How can a small protein grip a surface where nonpolar side chains lie among charged ones, beside a strand whose backbone offers hydrogen bonds? That is the problem at this site on a bacterial Rieske 2Fe-2S domain-containing protein, approached here with a 66-residue minibinder. All structures and shifts in binding come from computation, not experiment.

Target: MGKSRENKRKPPREGRTITVGRAESVPVGRGATVKMKDGSEIALFNVGGQFHAIENFCPHKGYPIADSRLYGNIVECEHHGWRFDVRNGECYTKAGCSLERFDVAIEDGWIRITI

Starting binder: RRLNSLERAKALTPGERRRLRAAYLRFFPGERPSPDTLILLLVPDGYPSFIFYDPRRDRISLFVAQ

The predicted pose of the binder on its target:
């Protein structure tokens, strides 16, 4: 487990849209960590050309999940094998442990996330 | 767009790479990107955004200065 990660769970909900990068920078089948100025993180995944964003904080031990292996729409935390649907944050391993999702849009090749 | 992130990162001067690494460490002092981490600066709508690729870990990070 990294250093104190509790403050990296998710950004506060503000209802604003941020630009986080280029769609071409995250290949199909890959995830990326979005690191905000306040230290919070979002896990961003490209599944079949569609982007999905959820918390980058596995509720079991707080490990990041953005770099974990994707199996279709399912990301599996490499530390303890917890599985989440990246489309909606649903946890398949333990009820009540789902992650928040964030709306993602692609505009002219730019990735926009609403937080 | 067919330009890949590696080609764009290779266009950075050594000075630009050092400044981007220093900026990253000021925001994330507990994290130490490897010396071979590739960094690309994007300036969407006047707000800087950084792409970090760590080839040793095969990790992509998007640093958002907004």
């Amino acid at each position: 487990m990294g250093k104190s990660r509790e403050n990296k769970r998710k950004p506060p909900r503000e209802g604003r849209t941020i630009t986080v990068g280029r769609a071409e920078s995250v290949p199909v089948g890959r995830g990326a960590t979005v690191k905000m100025k306040d230290g919070s993180e979002i896990a961003l995944f490209n599944v079949g050309g569609q982007f999905h964003a959820i918390e980058n904080f596995c509720p079991h031990k707080g490990y990041p999940i953005a770099d974990s292996r994707l199996y279709g729409n399912i990301v599996e935390c490499e530390h303890h094998g917890w599985r989440f649907d990246v489309r909606n944050g649903e946890c398949y391993t333990k009820a009540g442990c789902s992650l928040e999702r964030f709306d993602v849009a692609i505009e002219d090749g730019w990735i926009r996330i609403t937080i | 767009r067919r330009l890949n992130s590696l080609e764009r990162a290779k266009a950075l001067t050594p000075g630009e790479r050092r400044r981007l690494r220093a900026a990253y460490l000021r925001f994330f002092p507990g994290e130490r990107p490897s010396p071979d981490t590739l960094i690309l600066l994007l300036v969407p709508d006047g707000y800087p955004s950084f792409i970090f690729y760590d080839p040793r870990r095969d990790r992509i990070s998007l640093f958002v200065a907004q």

At the start, the binder's third strand pairs with the target's backbone at Thr33, Lys35 and Lys37. Its first strand rests against target Trp110, and its first helix meets target Glu24 and Ser25. Each round mutates the best binder so far, called the baseline.

What happens with Arg1→Leu and Pro44→Gln?

Result: Predicted stability is about the same, and the baseline stays. Position 1, in a loop, makes no lasting target contact either way. On the first strand, Gln44 keeps proline's packing against target Thr19 and Trp110 and adds a hydrogen bond to Trp110. Binder Asp45 loses its salt bridge to target Arg112, perhaps offsetting that bond.

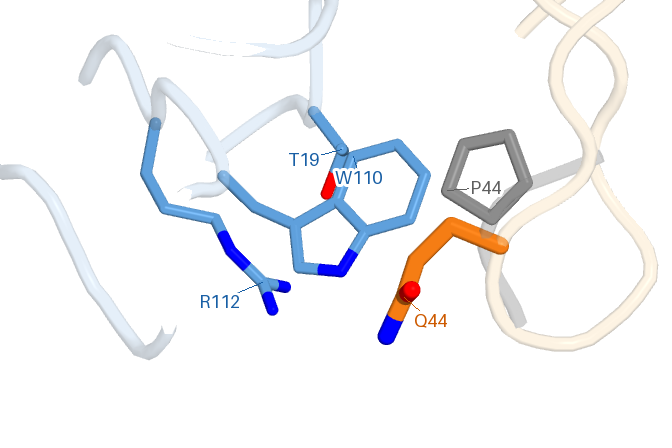
Pro44→Gln, with the old side chain gray, the new one orange, and target Thr19, Trp110 and Arg112 blue. The close-ups each come from a single predicted structure, whose polar contacts are dashed; only those that persist from model to model count as bonds in the text.

How does Leu3→Asn fare in the opening loop?

Result: It is predicted to leave stability essentially unchanged and is not kept. Both side chains only graze target Glu24, so polarity here probably matters little.

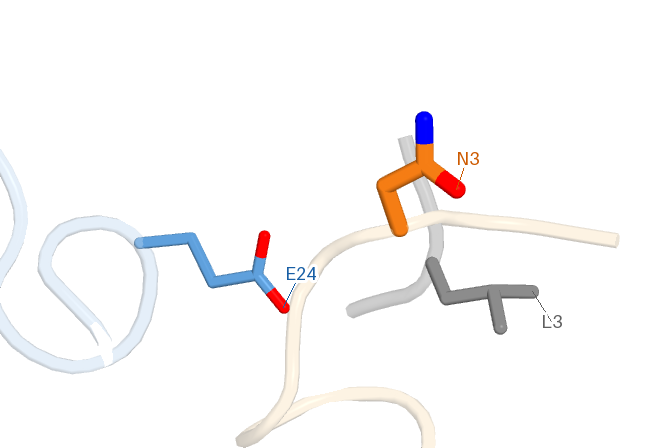
Leu3→Asn beside target Glu24.

What does reversing a third-strand charge with Asp58→Lys do?

Result: The complex is predicted to be about as stable, so Asp58 stays. The salt bridge to target Arg30 disappears, but the backbone hydrogen bond to it survives, and binder Ser5 gains one to target Glu24. This salt bridge appears dispensable.

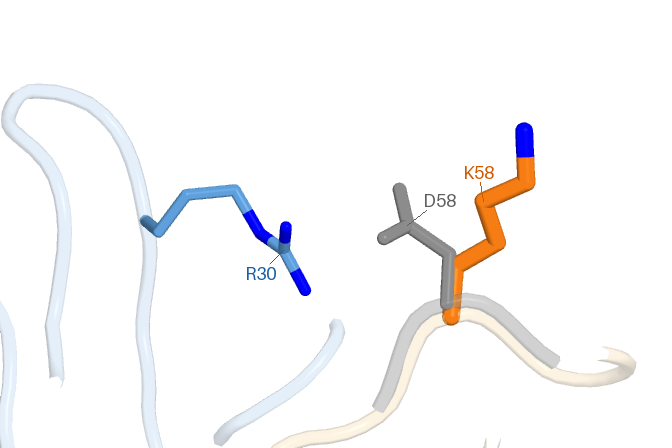
Asp58→Lys beside target Arg30.

What follows from Pro44→Leu with Leu62→Trp?

Result: The pair is predicted to destabilize the complex and is dropped. In the baseline, Pro44 touches target Thr19 and Trp110, while third-strand Leu62 nestles against target Val20 and Val34 and pairs with the backbone of Thr33 and Lys35. The mutant cannot be placed reliably. Tryptophan may be too bulky here, though neither mutation is tested alone.

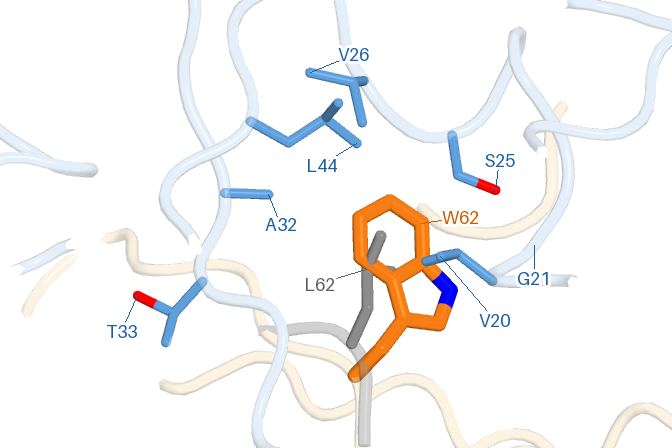
Leu62→Trp among target residues including Val20, Val26, Ala32 and Thr33.

What about Arg1→Trp, Phe28→Asp, Leu42→Trp and Ser49→Trp?

Result: Little change in stability is predicted, and none is retained. Second-strand Trp49 trades serine's hydrogen bond to the target's Val20 backbone for packing against Thr19, Val20 and Trp110. Trp42 keeps leucine's contacts with target Arg22 and Trp110 but not Gly21. Trp1 brushes target Glu24, and Asp28 gives up a faint touch on target Met36. Losses elsewhere, including binder Leu62 against target Val34, may cancel the added packing.

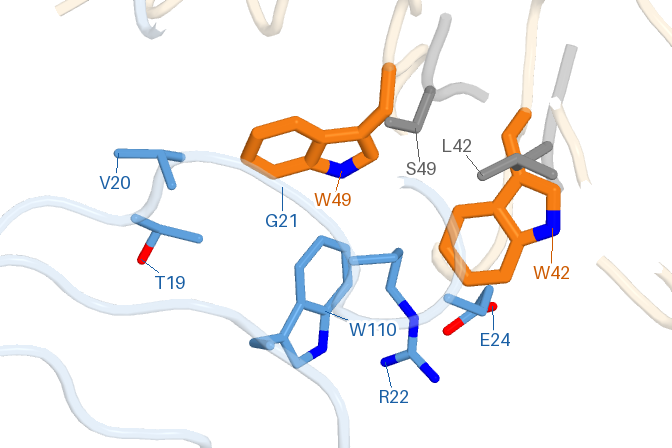
Leu42→Trp and Ser49→Trp near target Thr19, Val20, Arg22 and Trp110, with the old binder overlaid on the new pose.

What comes of Ser49→Ala?

Result: The mutation is predicted to be neutral, leaving the baseline in place. Alanine loses the hydrogen bond to the target's Val20 backbone and only skims Thr19 and Val20, suggesting that serine's hydroxyl contributes little.

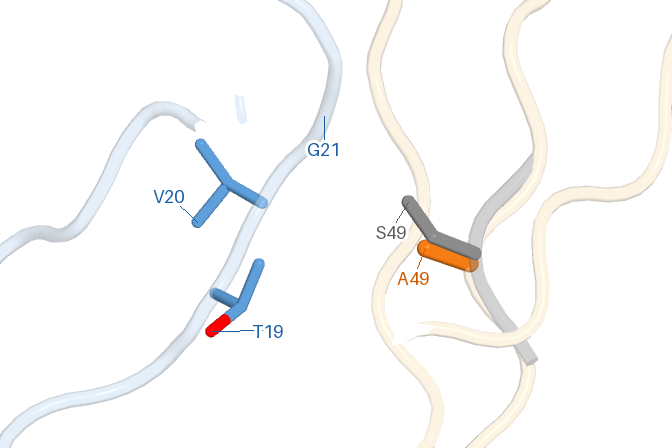
Ser49→Ala beside target Thr19, Val20 and Gly21.

How does Ala65→Val affect the binder's tail?

Result: Predicted stability hardly moves, and alanine stays. Either residue makes only glancing contact with target Lys37. Binder Val64 loses its backbone hydrogen bond to that lysine at no evident cost.

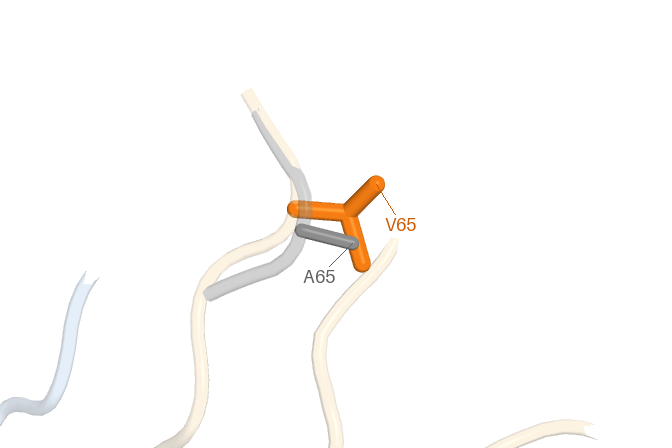
Ala65→Val, with no target residue near enough to draw.

What does Leu20→Asn do in the second helix?

Result: It is predicted to stabilize the complex and enters the baseline. Neither residue has a steady contact with the target. Elsewhere, binder Leu42 loses its packing against target Arg22, and binder Arg2 approaches that like-charged residue. These contacts do not explain the gain.

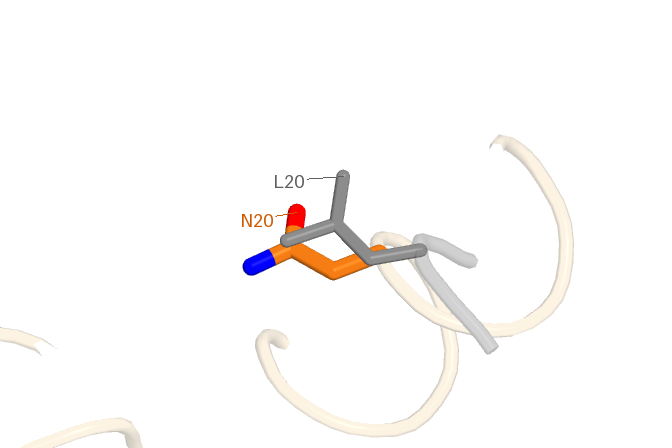
Leu20→Asn, with the old binder overlaid on the new pose and no target residue near enough to draw.

And what about Ser49→Val?

Result: Valine is predicted to stabilize the complex and is carried forward. It replaces the hydrogen bond to target Val20 with packing against that residue, and binder Leu42 regains contact with target Arg22. A compact, branched side chain suits a strand and plausibly fills space that alanine cannot. Tryptophan also reached Val20, but in a combination that lost other contacts.

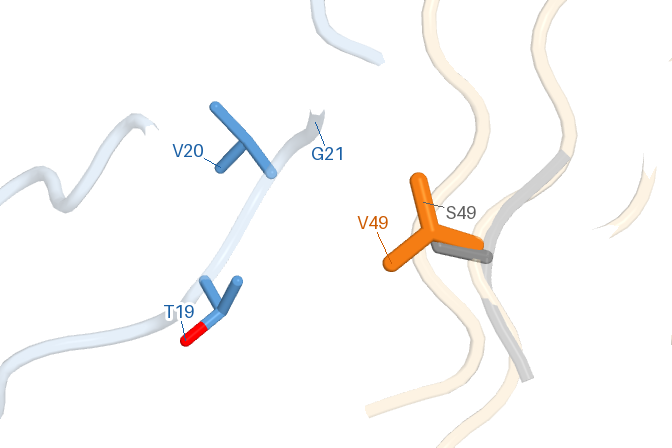
Ser49→Val beside target Thr19, Val20 and Gly21.

How do Asn4→Thr, Phe27→His, Ile51→Leu and Ala65→Pro fare together?

Result: The set is predicted to stabilize the complex and becomes the baseline. Thr4 packs against target Glu24, which asparagine only grazed. Leu51 still rests on target Ser25, Pro65 still skims target Lys37, and His27 loses a faint contact with that lysine. Binder Ser5 gains hydrogen bonds to target Glu24, and binder Arg59 a salt bridge to target Glu78, while packing on target Arg22 and Ile18 is lost. A closer fit around Glu24 may help, but no single mutation can be credited.

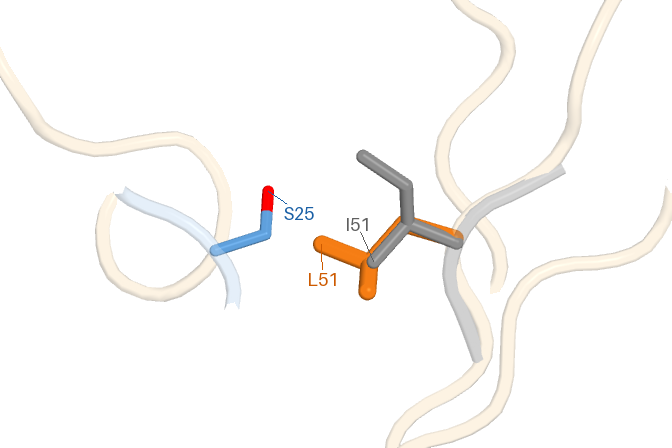
Ile51→Leu beside target Ser25.

What is the effect of Ala9→Val with Pro44→Lys?

Result: Both join the baseline, since together they are predicted to stabilize the complex. Lys44 keeps the packing against target Thr19 and Trp110, presumably through its hydrocarbon stem. Position 9, in the first helix, still has no steady target contact, but nearby Leu6 now meets target Ser25, so the helix may sit differently. A hydrogen bond from binder Ser5 to target Glu24 goes, as does binder Asp45's salt bridge. Which mutation matters is unresolved.

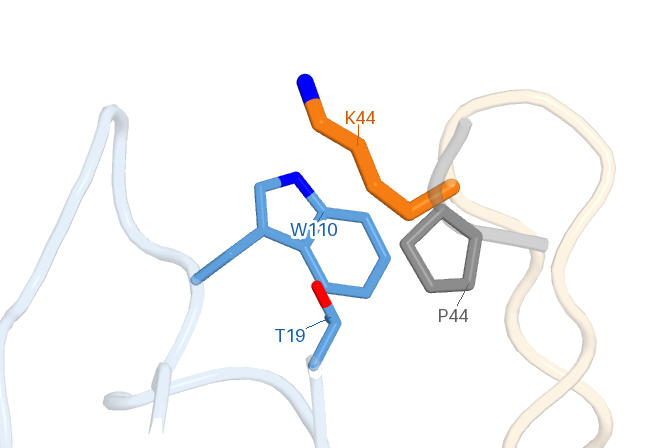
Pro44→Lys beside target Thr19 and Trp110.

What happens when Leu6→Arg accompanies Ile60→Glu?

Result: They are predicted to destabilize the complex severely and are discarded. Third-strand Ile60 packs against target Ala32 and pairs with the Thr33 backbone; glutamate loses both contacts in exchange for a salt bridge to target Arg30. Arg6 retains leucine's contacts with target Ser25 and Pro27 but brings positive charge near Arg30. Weakened strand pairing and repulsion could both contribute.

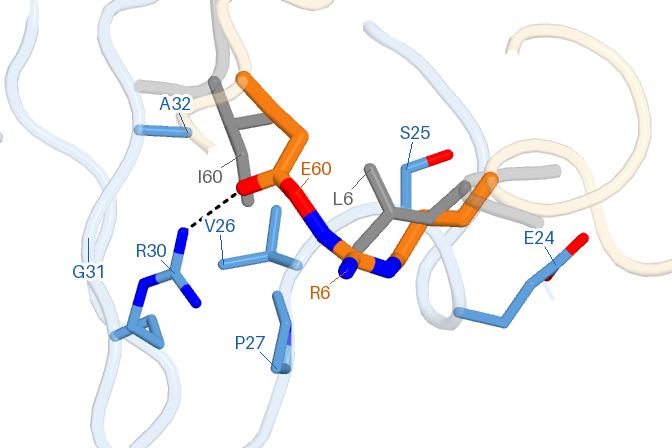
Ile60→Glu and Leu6→Arg near target Ser25, Pro27, Arg30 and Ala32.

Where do Thr4→His, Ser5→Trp, Lys44→Ile and Leu62→Trp lead?

Result: A large destabilization is predicted, so the baseline holds. The binder docks differently: Trp62 leaves target Val20 and Val34 for Pro27, Arg30 and Ala32, while Ile44 leaves target Thr19 and Trp110 for Arg22, Glu24 and Ser25. His4 loses its target contact and Trp5 loses serine's hydrogen bonds. Bulk at position 62 is again a suspect, though not an isolated cause.

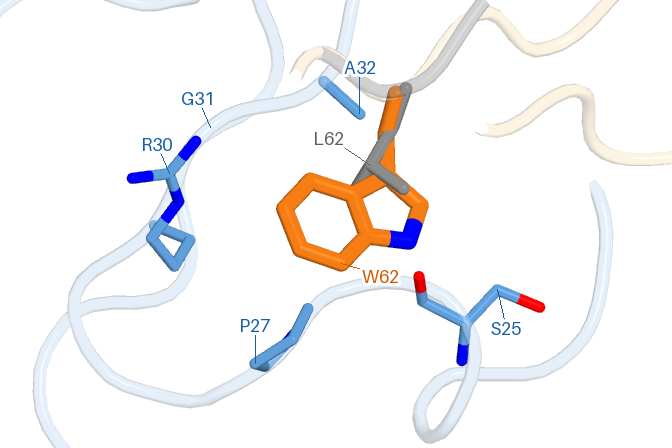
Leu62→Trp near target Ser25, Pro27, Arg30 and Ala32, with the old binder overlaid on the new pose.

What of Arg2→Glu, Leu6→Gln, Ile60→Pro and Leu62→Asp?

Result: This combination is predicted to destabilize the complex greatly and is dropped. No dependable arrangement emerges, so only the old contacts offer clues. Proline lacks the amide hydrogen used in strand pairing, and aspartate would put charge against target Val20 and Val34. Binder Arg2's salt bridge to target Glu24 and binder Leu6's packing may also be lost.

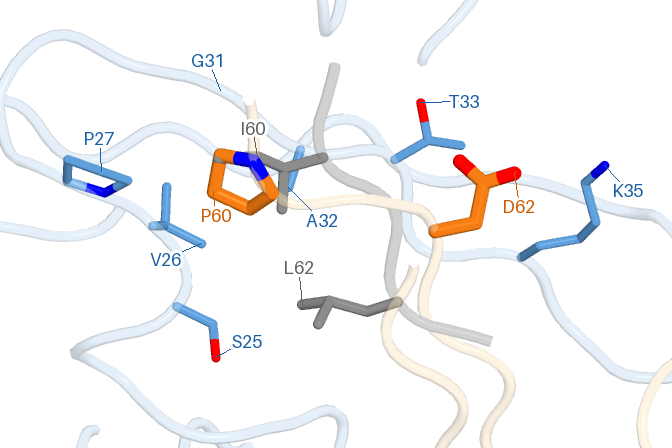
Leu62→Asp and Ile60→Pro near target Pro27, Ala32, Thr33 and Lys35.

How does the complex respond to Arg2→Met, Ser5→Glu, Lys44→Tyr and Ile60→Met?

Result: Its predicted stability is much the same, and the baseline is kept. Met60 preserves the backbone pairing with target Thr33 while packing against Pro27 and Arg30 instead of Ala32. Tyr44 still covers target Thr19 and Trp110. Met2 sheds both attraction to target Glu24 and repulsion from target Arg22. Glu5 trades serine's hydrogen bonds for packing and a salt bridge to Arg22, but sits near like-charged Glu24. These exchanges may balance.

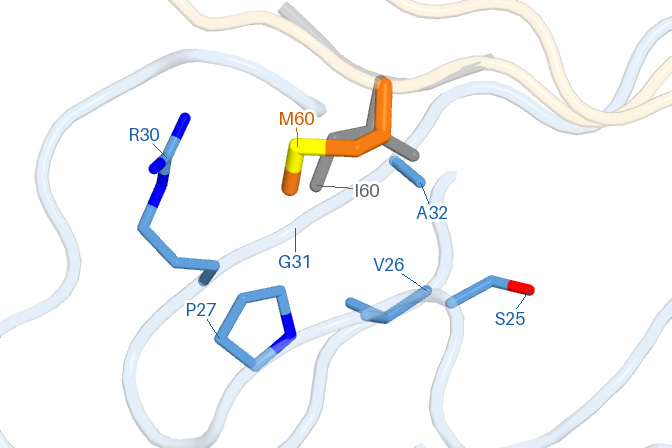
Ile60→Met near target Pro27, Arg30 and Ala32.

What do Arg59→Lys, Ile60→Asn, Leu62→Arg and Gln66→Leu bring?

Result: They are predicted to destabilize the complex sharply, and none is kept. The binder shifts, and Lys59 lacks arginine's salt bridge to target Asp67. Asn60 hydrogen-bonds to target Arg30 and Asp67, and Arg62 forms a salt bridge with target Glu41, but both lose their original packing and backbone pairing. Position 66 remains marginal. The new polar contacts apparently cannot replace the aligned strand.

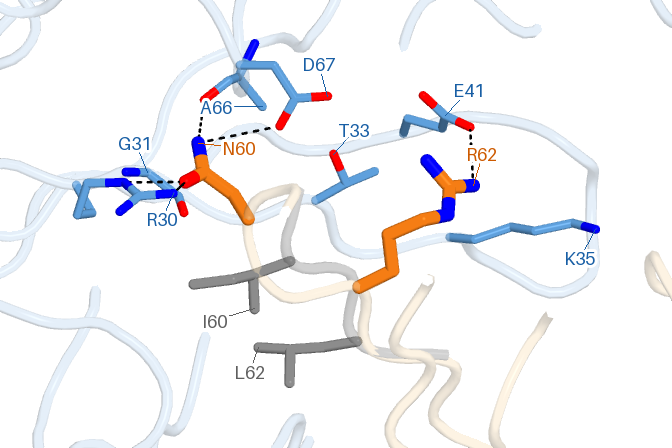
Ile60→Asn and Leu62→Arg near target Arg30, Thr33, Glu41 and Asp67.

Which design comes out best? It carries Asn4→Thr, Ala9→Val, Leu20→Asn, Phe27→His, Pro44→Lys, Ser49→Val, Ile51→Leu and Ala65→Pro, and is predicted to form a far more stable complex than the starting binder, with a confidently modelled interface.

Final binder: RRLTSLERVKALTPGERRRNRAAYLRHFPGERPSPDTLILLLVKDGYPVFLFYDPRRDRISLFVPQ

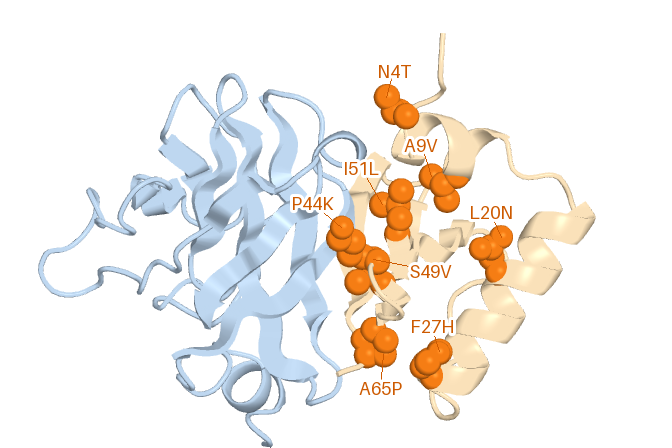
The final complex, with the target pale blue, the binder pale orange and side chains that differ from the start as orange spheres.

What does this target want from a binder? The predictions favor a strand paired with target Thr33, Lys35 and Lys37, with binder Ile60, Leu62 and Val64 covering target Ala32, Val34 and Val20. Moderately sized nonpolar side chains appear to suit this strand, and methionine at 60 is tolerated in one combination. Every round that puts a polar residue or proline at 60, or tryptophan or a charge at 62, is predicted to destabilize the complex, although other mutations always come along.

Around that core, the predictions favor valine at binder position 49 against target Val20, and accept varied side chains at 44 that cover target Thr19 and Trp110. The best design also sets small polar Thr4 and Ser5 and nonpolar Leu6 against the target's Glu24–Ser25 helix. The predictions argue against gaining salt bridges at the expense of strand pairing and nonpolar packing.